# Tuning a minibinder against an FMN-binding protein

The target is a pyridoxamine 5'-phosphate oxidase-like FMN-binding protein from Paracoccaceae. The site is a face of beta strands bordered by helices and loops, mixing nonpolar and charged side chains. The binder has 64 residues and meets it mainly through its third strand and its helix.

Target sequence: MTLVSDHMDTTNPTPSHPAGEPISADRVWEIIKAIDIAMLVTRWSDGLRGRPMSTIAMHEKGLIYILTEMNSPAAADIRADGSVFLTYQGRGDHVALEGKARINPDKGLVKDLWNPGAQLFWPEGPEANDVMVLEIDPGHADVWDGPGLLGGIASIVSAAVKGRSPDLGDRGQVDL

Starting binder: MIIFRNPDFDLEFRFSENDDGSVEVEFYAKFKNKNVSREEQAAAALQLQQLYRAYLAWRRRRRR

A model of the two together, with the target as the first chain:
Amino acid sequence: MTLVSDHMDTTNPTPSHPAGEPISADRVWEIIKAIDIAMLVTRWSDGLRGRPMSTIAMHEKGLIYILTEMNSPAAADIRADGSVFLTYQGRGDHVALEGKARINPDKGLVKDLWNPGAQLFWPEGPEANDVMVLEIDPGHADVWDGPGLLGGIASIVSAAVKGRSPDLGDRGQVDL
Amino acid sequence: MIIFRNPDFDLEFRFSENDDGSVEVEFYAKFKNKNVSREEQAAAALQLQQLYRAYLAWRRRRRR
Repeated sequence: MTLVSDHMDTTNPTPSHPAGEPISADRVWEIIKAIDIAMLVTRWSDGLRGRPMSTIAMHEKGLIYILTEMNSPAAADIRADGSVFLTYQGRGDHVALEGKARINPDKGLVKDLWNPGAQLFWPEGPEANDVMVLEIDPGHADVWDGPGLLGGIASIVSAAVKGRSPDLGDRGQVDL
Repeated sequence: MIIFRNPDFDLEFRFSENDDGSVEVEFYAKFKNKNVSREEQAAAALQLQQLYRAYLAWRRRRRR
């Protein structure tokens, strides 16, 4: 069950990435701010695991924050290995960024980042639960201007048959 | 609960129930090889996102 609404509830302007133009870091920050919900992908055993998380992207700080519980599976994974991915999907854009996550121990930061969505999820407020901040320092980002949900499923199936990564459309890369 | 197989990894999801009775879903990509490139890992991460979106679309249709 998703902790935050997963619908694009905005008249979000279709992010424009004309064919052939390099993607910029500023553009990636615009995309992830507009989407705000990402799959947080952590290291687990011989693979990866993910769950949707509401993210708070702070371009001016170059950081992305996530509020979560101290004993969550994501927190446990990050304690063992801070290497994560955050993946965002809008109407036609996909972003997969790499990052280094750490648990920020500053309880004041939980209060600073508290918002109406967090209040709905944790009705007892920022001090009544073991809520903490995951601080993510993003690095390399891959951006695709590719097919929507149905096209993505077809690409996953095709890649499985061919033994390759799915074809998600044109790819841009940038370091954030 | 393997949904999708290929030479590099399996995709699946699992449901879990929290102590308060709420249900969470997690999505997994388990690699079959130990020498997985950064690009393959990024692609797997994005496939987890696609699986999540497919799950949401399926769930949305059931509410109707």

Every structure and binding effect here is computed, not measured. Each mutant is built on the best design so far and compared with it. Substitutions are always in the binder.

## 1. Positions 23 and 38

This mutant has V to T at position 23, a strand residue with no steady target contact, and R to E at position 38, a helix residue salt-bridged to target E98. Is the pair expected to increase affinity?

Result: No, little change is expected. E38 finds target R43 but sits near the like-charged E98, so gain and penalty may cancel. The starting design stays.

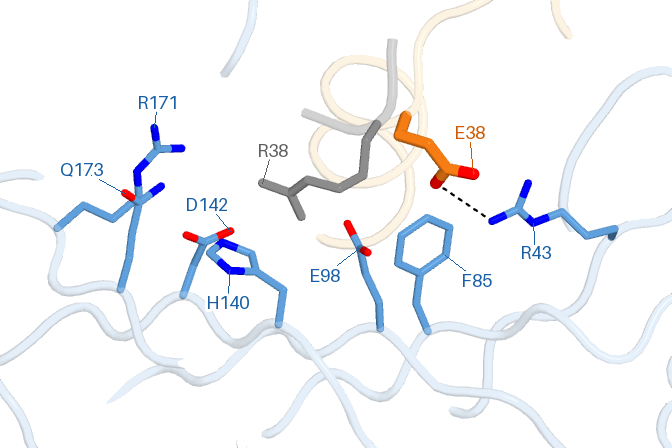
R to E at position 38 near target R43 and E98, with the old side chain gray, the new one orange and target residues blue. In every panel, a dashed line is a polar contact in that particular model; the discussion ignores those that don't recur across predictions.

## 2. Position 46

In the helix, L46 rests against target H94, W144 and L168. Should L to M at position 46 be avoided?

Result: Not necessarily; it's predicted to be neutral, and is not kept. M46 retains target H94 and W144 and trades L168 for T87 and A96. One flexible nonpolar side chain seems to stand in for the other.

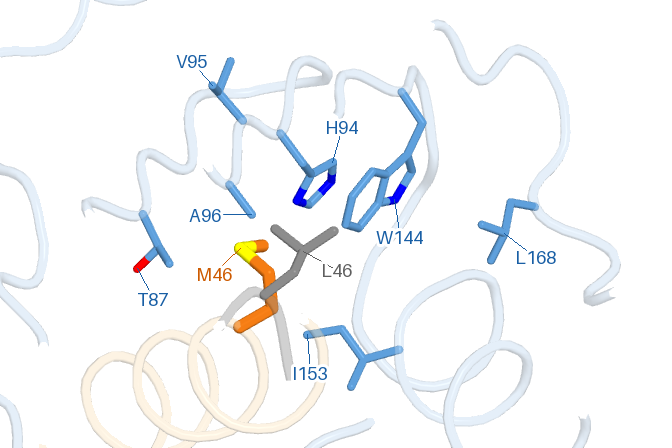
L to M at position 46 among target T87, H94, A96 and W144.

## 3. Positions 24, 48 and 56

E to D at position 24 and L to V at position 56 alter residues without steady target contacts. L to E at position 48 replaces a helix residue touching target V41 and R49. Is this variant worth pursuing?

Result: No, it's predicted to bind far worse, with no reliable docking. Burying a charge beside target V41 could be costly, though the substitutions aren't tested separately.

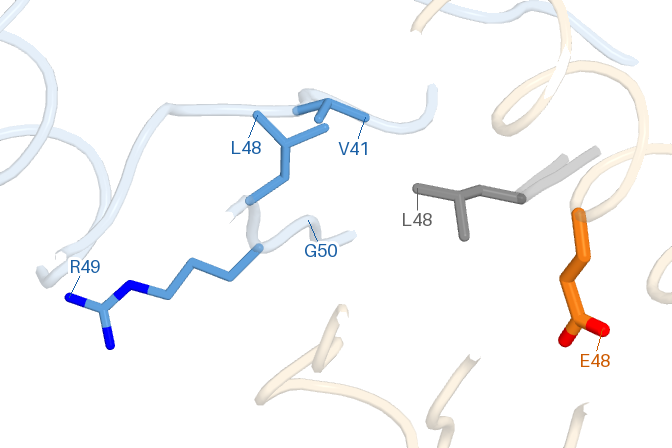
L to E at position 48 beside target V41 and R49.

## 4. Positions 42, 48 and 53

These helix substitutions are A to Q at position 42 (touching target F85), L to I at position 48 (target V41 and R49) and R to Q at position 53 (target Q89 and L149). Is the mutant predicted to bind more strongly?

Result: Yes, it appears to, and all three carry forward. Q42 keeps target F85 and hydrogen-bonds to D142, I48 meets target M39, and Q53 retains target Q89. Binder Q49 also gains a hydrogen bond to the backbone of target T87, though binder Q50 loses one to Q89. The new polar and nonpolar matches may both help, but no single substitution can be credited.

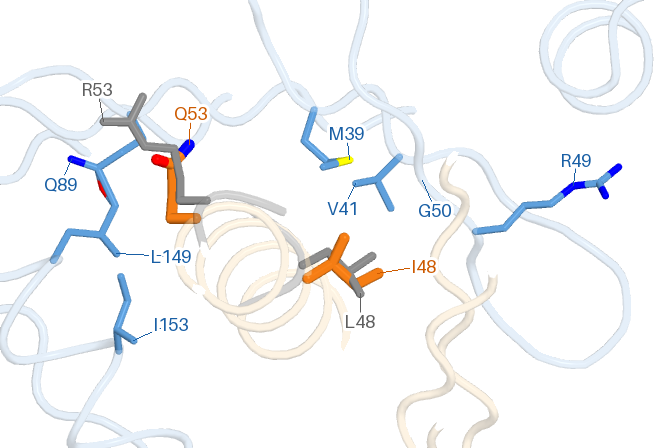
L to I at position 48 and R to Q at position 53, with target M39, V41 and Q89.

## 5. Positions 41 and 46

Helix residue Q41 hydrogen-bonds to target R43 and touches F85, while binder L46 now lies against target A96, W144 and L168. Are Q to S at position 41 and L to Q at position 46 expected to increase affinity?

Result: No; a large decrease is expected, and the binder's placement becomes uncertain. Serine may be too short to reach target R43, and glutamine too polar for the patch around W144.

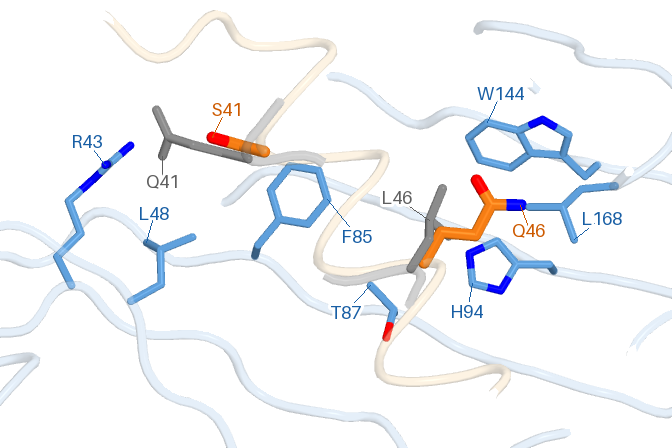
Q to S at position 41 and L to Q at position 46, with target R43, F85 and W144.

## 6. Positions 28 and 31

On the third strand, Y28 lies against target W44 and R49, and binder F31 against target G47 and L48. Should Y to K at position 28 with F to Y at position 31 be avoided?

Result: Yes, predicted binding drops sharply, leaving no convincing complex. Lysine removes a ring and brings positive charge near target R49, though the new hydroxyl at 31 could also matter.

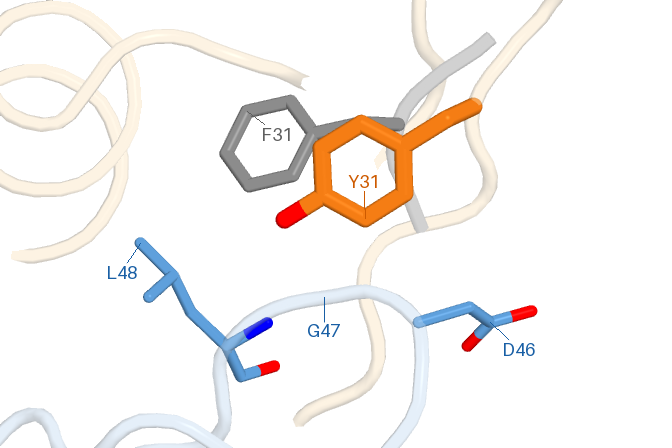
F to Y at position 31, laid onto the earlier design's pose, near target D46, G47 and L48.

## 7. Position 50

In the helix, Q50 touches target I156. Is Q to V at position 50 worth pursuing?

Result: No, it's predicted to bind worse. V50 keeps target I156 and adds P166, so the contacts don't explain the loss. Valine's low helix propensity might.

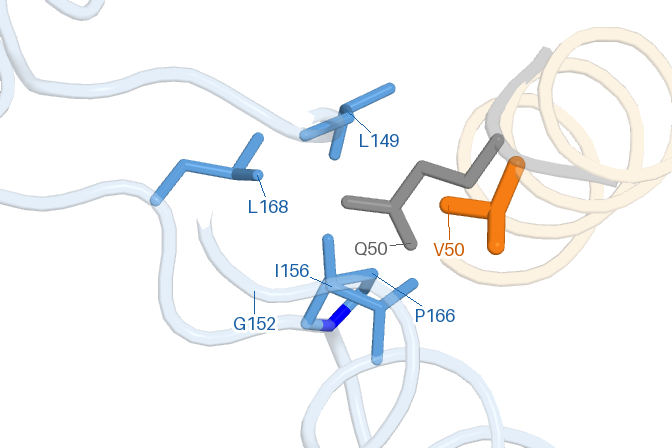
Q to V at position 50 near target I156 and P166.

## 8. Positions 41 and 49

Q to V at position 41 changes the partner of target R43 and F85. Q to M at position 49 changes a helix residue that hydrogen-bonds to target T87 and touches Q89. Is this mutant predicted to bind more strongly?

Result: No, it appears much weaker and settles into no clear position. Neither new side chain can replace an amide's hydrogen bonds, a plausible cause.

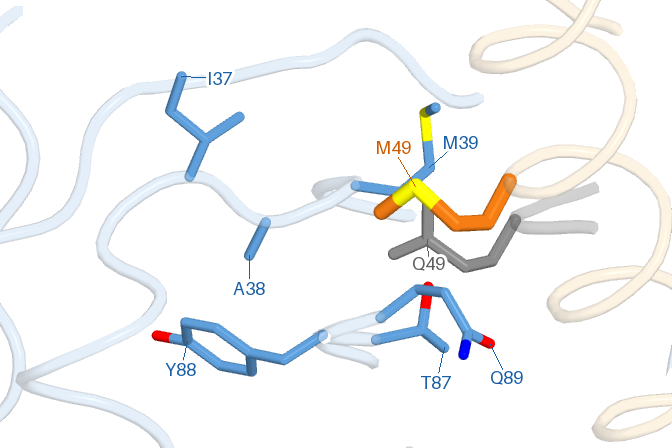
Q to M at position 49 near target T87, Y88 and Q89.

## 9. Positions 28 and 46

Y to N at position 28 alters the contact with target W44 and R49, and L to R at position 46 the one with target A96, W144 and L168. Is affinity expected to increase?

Result: No; a steep decrease is expected, with no dependable binding mode. Losing the ring or putting charge into a nonpolar patch could each be responsible.

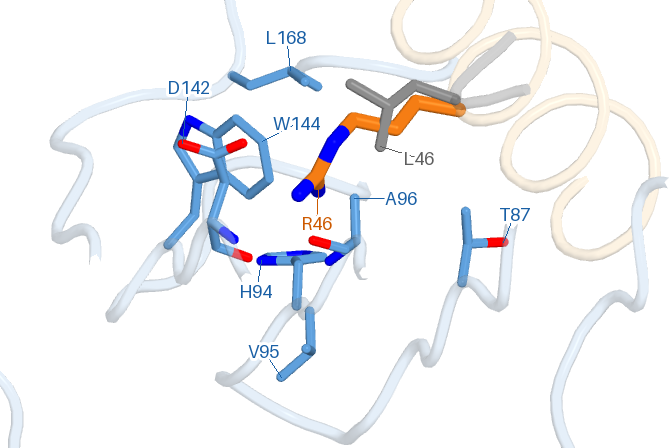
L to R at position 46, laid onto the earlier design's pose, near target A96, W144 and L168.

## 10. Position 26

Strand residue E26 forms a salt bridge with target R51. Should E to D at position 26 be avoided?

Result: Yes, predicted binding drops. D26 holds no steady contact, and binder V25 loses touch with target P52. The charge is the same, so the shorter reach is the likely problem.

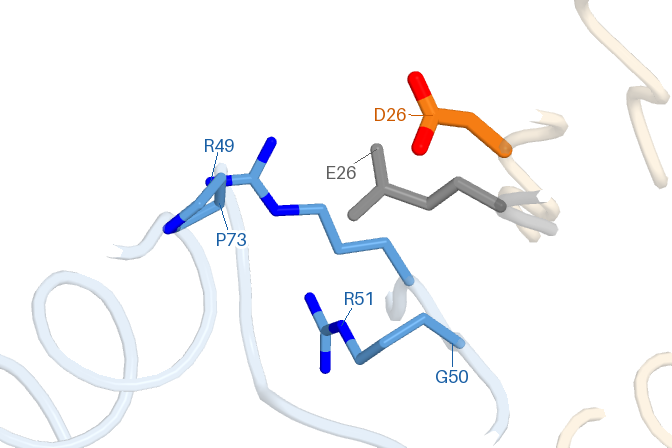
E to D at position 26 near target R49 and R51.

## 11. Positions 5, 6 and 45

On the first strand, R5 grazes target A160 and binder N6 has no steady partner. Helix residue A45 nestles against target V41 and F85. Is a mutant with R to V at position 5, N to S at position 6 and A to G at position 45 worth pursuing?

Result: No, it's predicted to bind far worse and cannot be placed with confidence. Glycine may leave a gap and loosen the helix, but its effect isn't isolated.

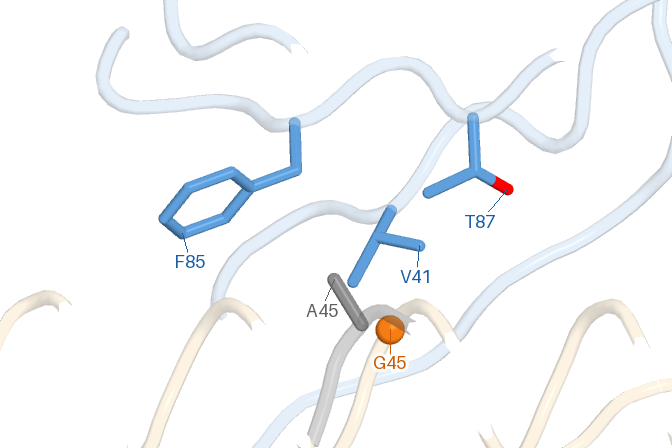
A to G at position 45 beside target V41, F85 and T87.

## 12. Position 11

L11, on the second strand, makes no steady target contact. Is L to I at position 11 predicted to strengthen binding?

Result: Yes, binding appears stronger, and I11 is kept. The binder shifts on the target, yet I11 has no steady contact either. Isoleucine suits strands, so the benefit may come through the binder's own fold.

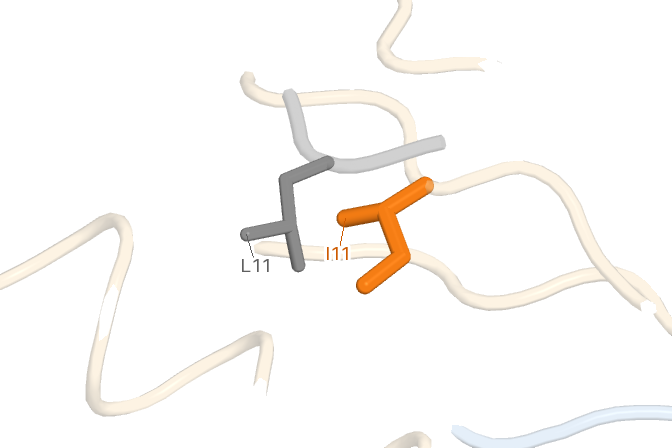
L to I at position 11, with no target residue close enough to draw.

## 13. Positions 13 and 29

F13, on the second strand, has no steady target contact, while binder A29 pairs backbone to backbone with target L48. Are F to V at position 13 and A to V at position 29 expected to increase affinity?

Result: Yes, an increase is expected, and both carry forward. V29 keeps the backbone bond and adds nonpolar contact with target L48. The binder shifts, and its Y28 gains a hydrogen bond to target R49. Valine may firm up the strand pairing, though V13 could contribute indirectly.

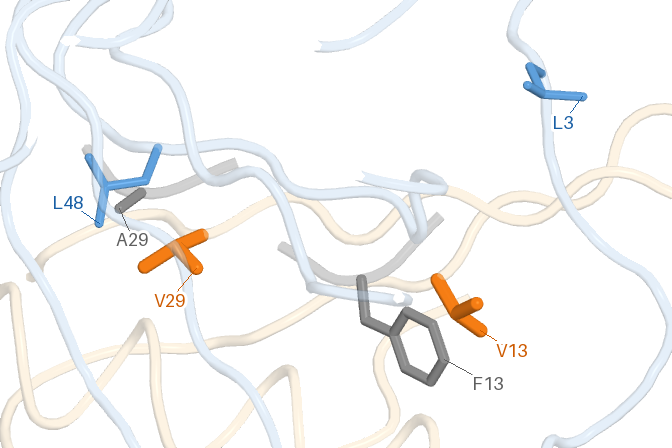
F to V at position 13 and A to V at position 29, with target L3 and L48.

## 14. Positions 28, 29 and 41

This mutant combines Y to R at position 28 (touching target W44 and R49), V to A at position 29 (target L48) and Q to E at position 41 (target R43 and F85). Should it be avoided?

Result: Yes, predicted binding falls. E41 forms a salt bridge with target R43, but R28 sits near the like-charged target R49, and A29 keeps only its backbone bond. The binder moves, and its E26 switches from target R51 to R49. Repulsion and lost nonpolar contact are plausible causes.

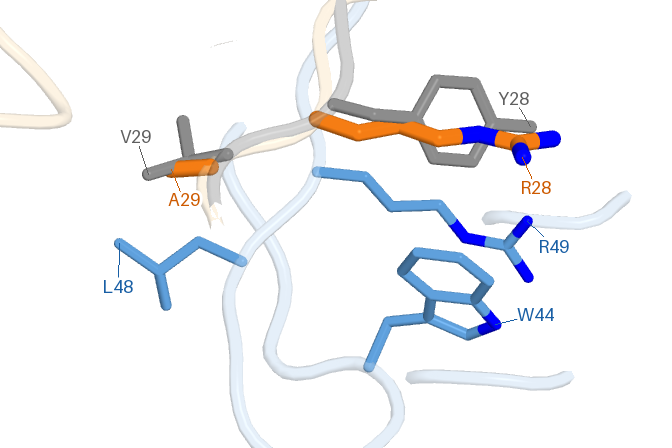
Y to R at position 28 and V to A at position 29, with target W44, L48 and R49.

## 15. Position 41

Binder Q41 hydrogen-bonds to target R43 and touches F85. Is Q to E at position 41 worth pursuing alone?

Result: Not for binding; the prediction is about unchanged, so Q41 stays. The hydrogen bond becomes a salt bridge, while binder Q42 loses contact with target F85. This suggests that mutant 14's loss comes from position 28, 29 or both.

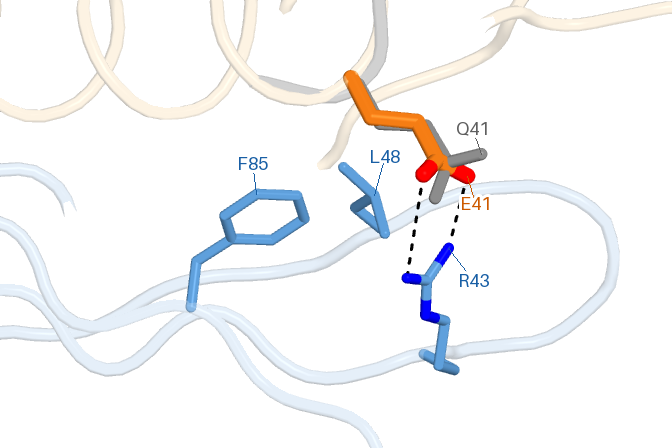
Q to E at position 41 beside target R43 and F85.

## 16. Positions 27, 38 and 52

Strand residue F27 touches target M39 and pairs with the backbone of G50. In the helix, R38 bridges to target E98, and Y52 covers target M39 and P52. Are F to I at position 27, R to S at position 38 and Y to V at position 52 predicted to strengthen binding?

Result: No, binding appears far weaker, with no trustworthy arrangement. Removing both rings around target M39 may hollow out the interface, and the lost charge could add to that.

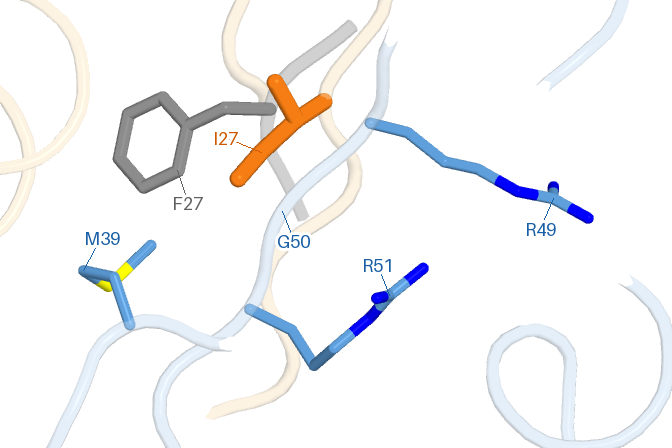
F to I at position 27, laid onto the earlier design's pose, near target M39 and G50.

## 17. Position 46

In the best design so far, L46 contacts target A96, W144 and L168. Is L to M at position 46 expected to increase affinity in this setting?

Result: No, little change is expected, so L46 stays. M46 gives up target L168 and reaches H94, I153 and I156, apparently an even exchange.

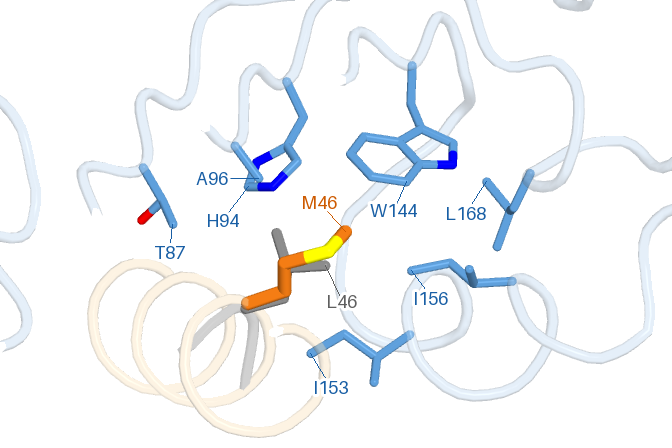
L to M at position 46 among target H94, W144, I153 and I156.

## 18. Position 60

R60, late in the helix, has no steady target contact. Should R to W at position 60 be avoided?

Result: Not necessarily; it's modelled as neutral and is not adopted. W60 finds no steady partner either, which probably explains why.

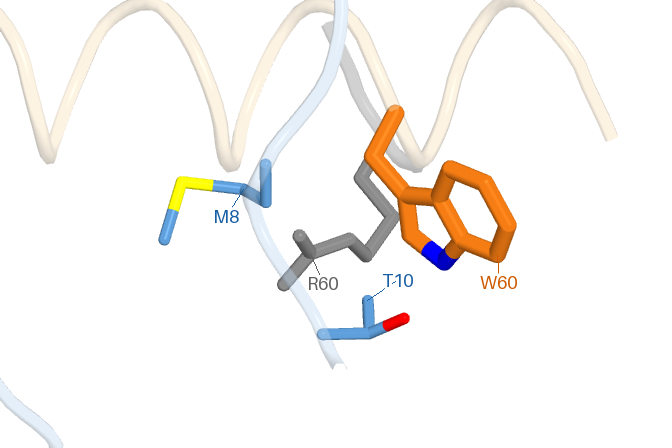
R to W at position 60, with target M8 and T10.

## What this target wants

The best design overall is mutant 13, which also carries the substitutions of mutants 4 and 12. It is predicted to bind far better than the start, with a confidently modelled interface.

Final binder: MIIFRNPDFDIEVRFSENDDGSVEVEFYVKFKNKNVSREEQQAAALQIQQLYQAYLAWRRRRRR

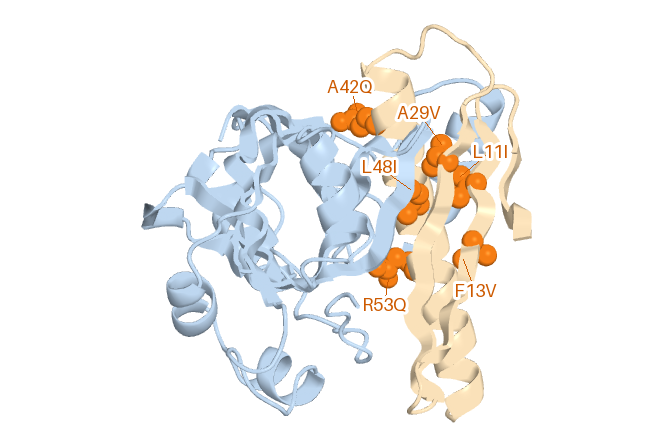
The final complex, with the target pale blue, the binder pale orange and side chains that differ from the start as orange spheres.

The predictions favor a binder strand paired with the backbone of target L48 and G50. Along it, they favor glutamate at 26, long enough to reach target R51, aromatics at 27, 28 and 31, and valine at 29. Strand-friendly residues at 11 and 13 may help from behind.

On the helix, they favor alanine at 45, leucine or methionine at 46 against target W144, and isoleucine at 48 and tyrosine at 52 over target M39. Polar partners complete the surface: glutamine or glutamate at 41 for target R43, and glutamine at 42 for target D142 and at 49 for target T87.

They disfavor aspartate at 26 and valine at 50. Less certainly, since these come only in combinations, they also disfavor positive charge at 28, polar or charged residues at 46 and 48, glycine at 45, and loss of the interface rings or the hydrogen bonds at 41 and 49.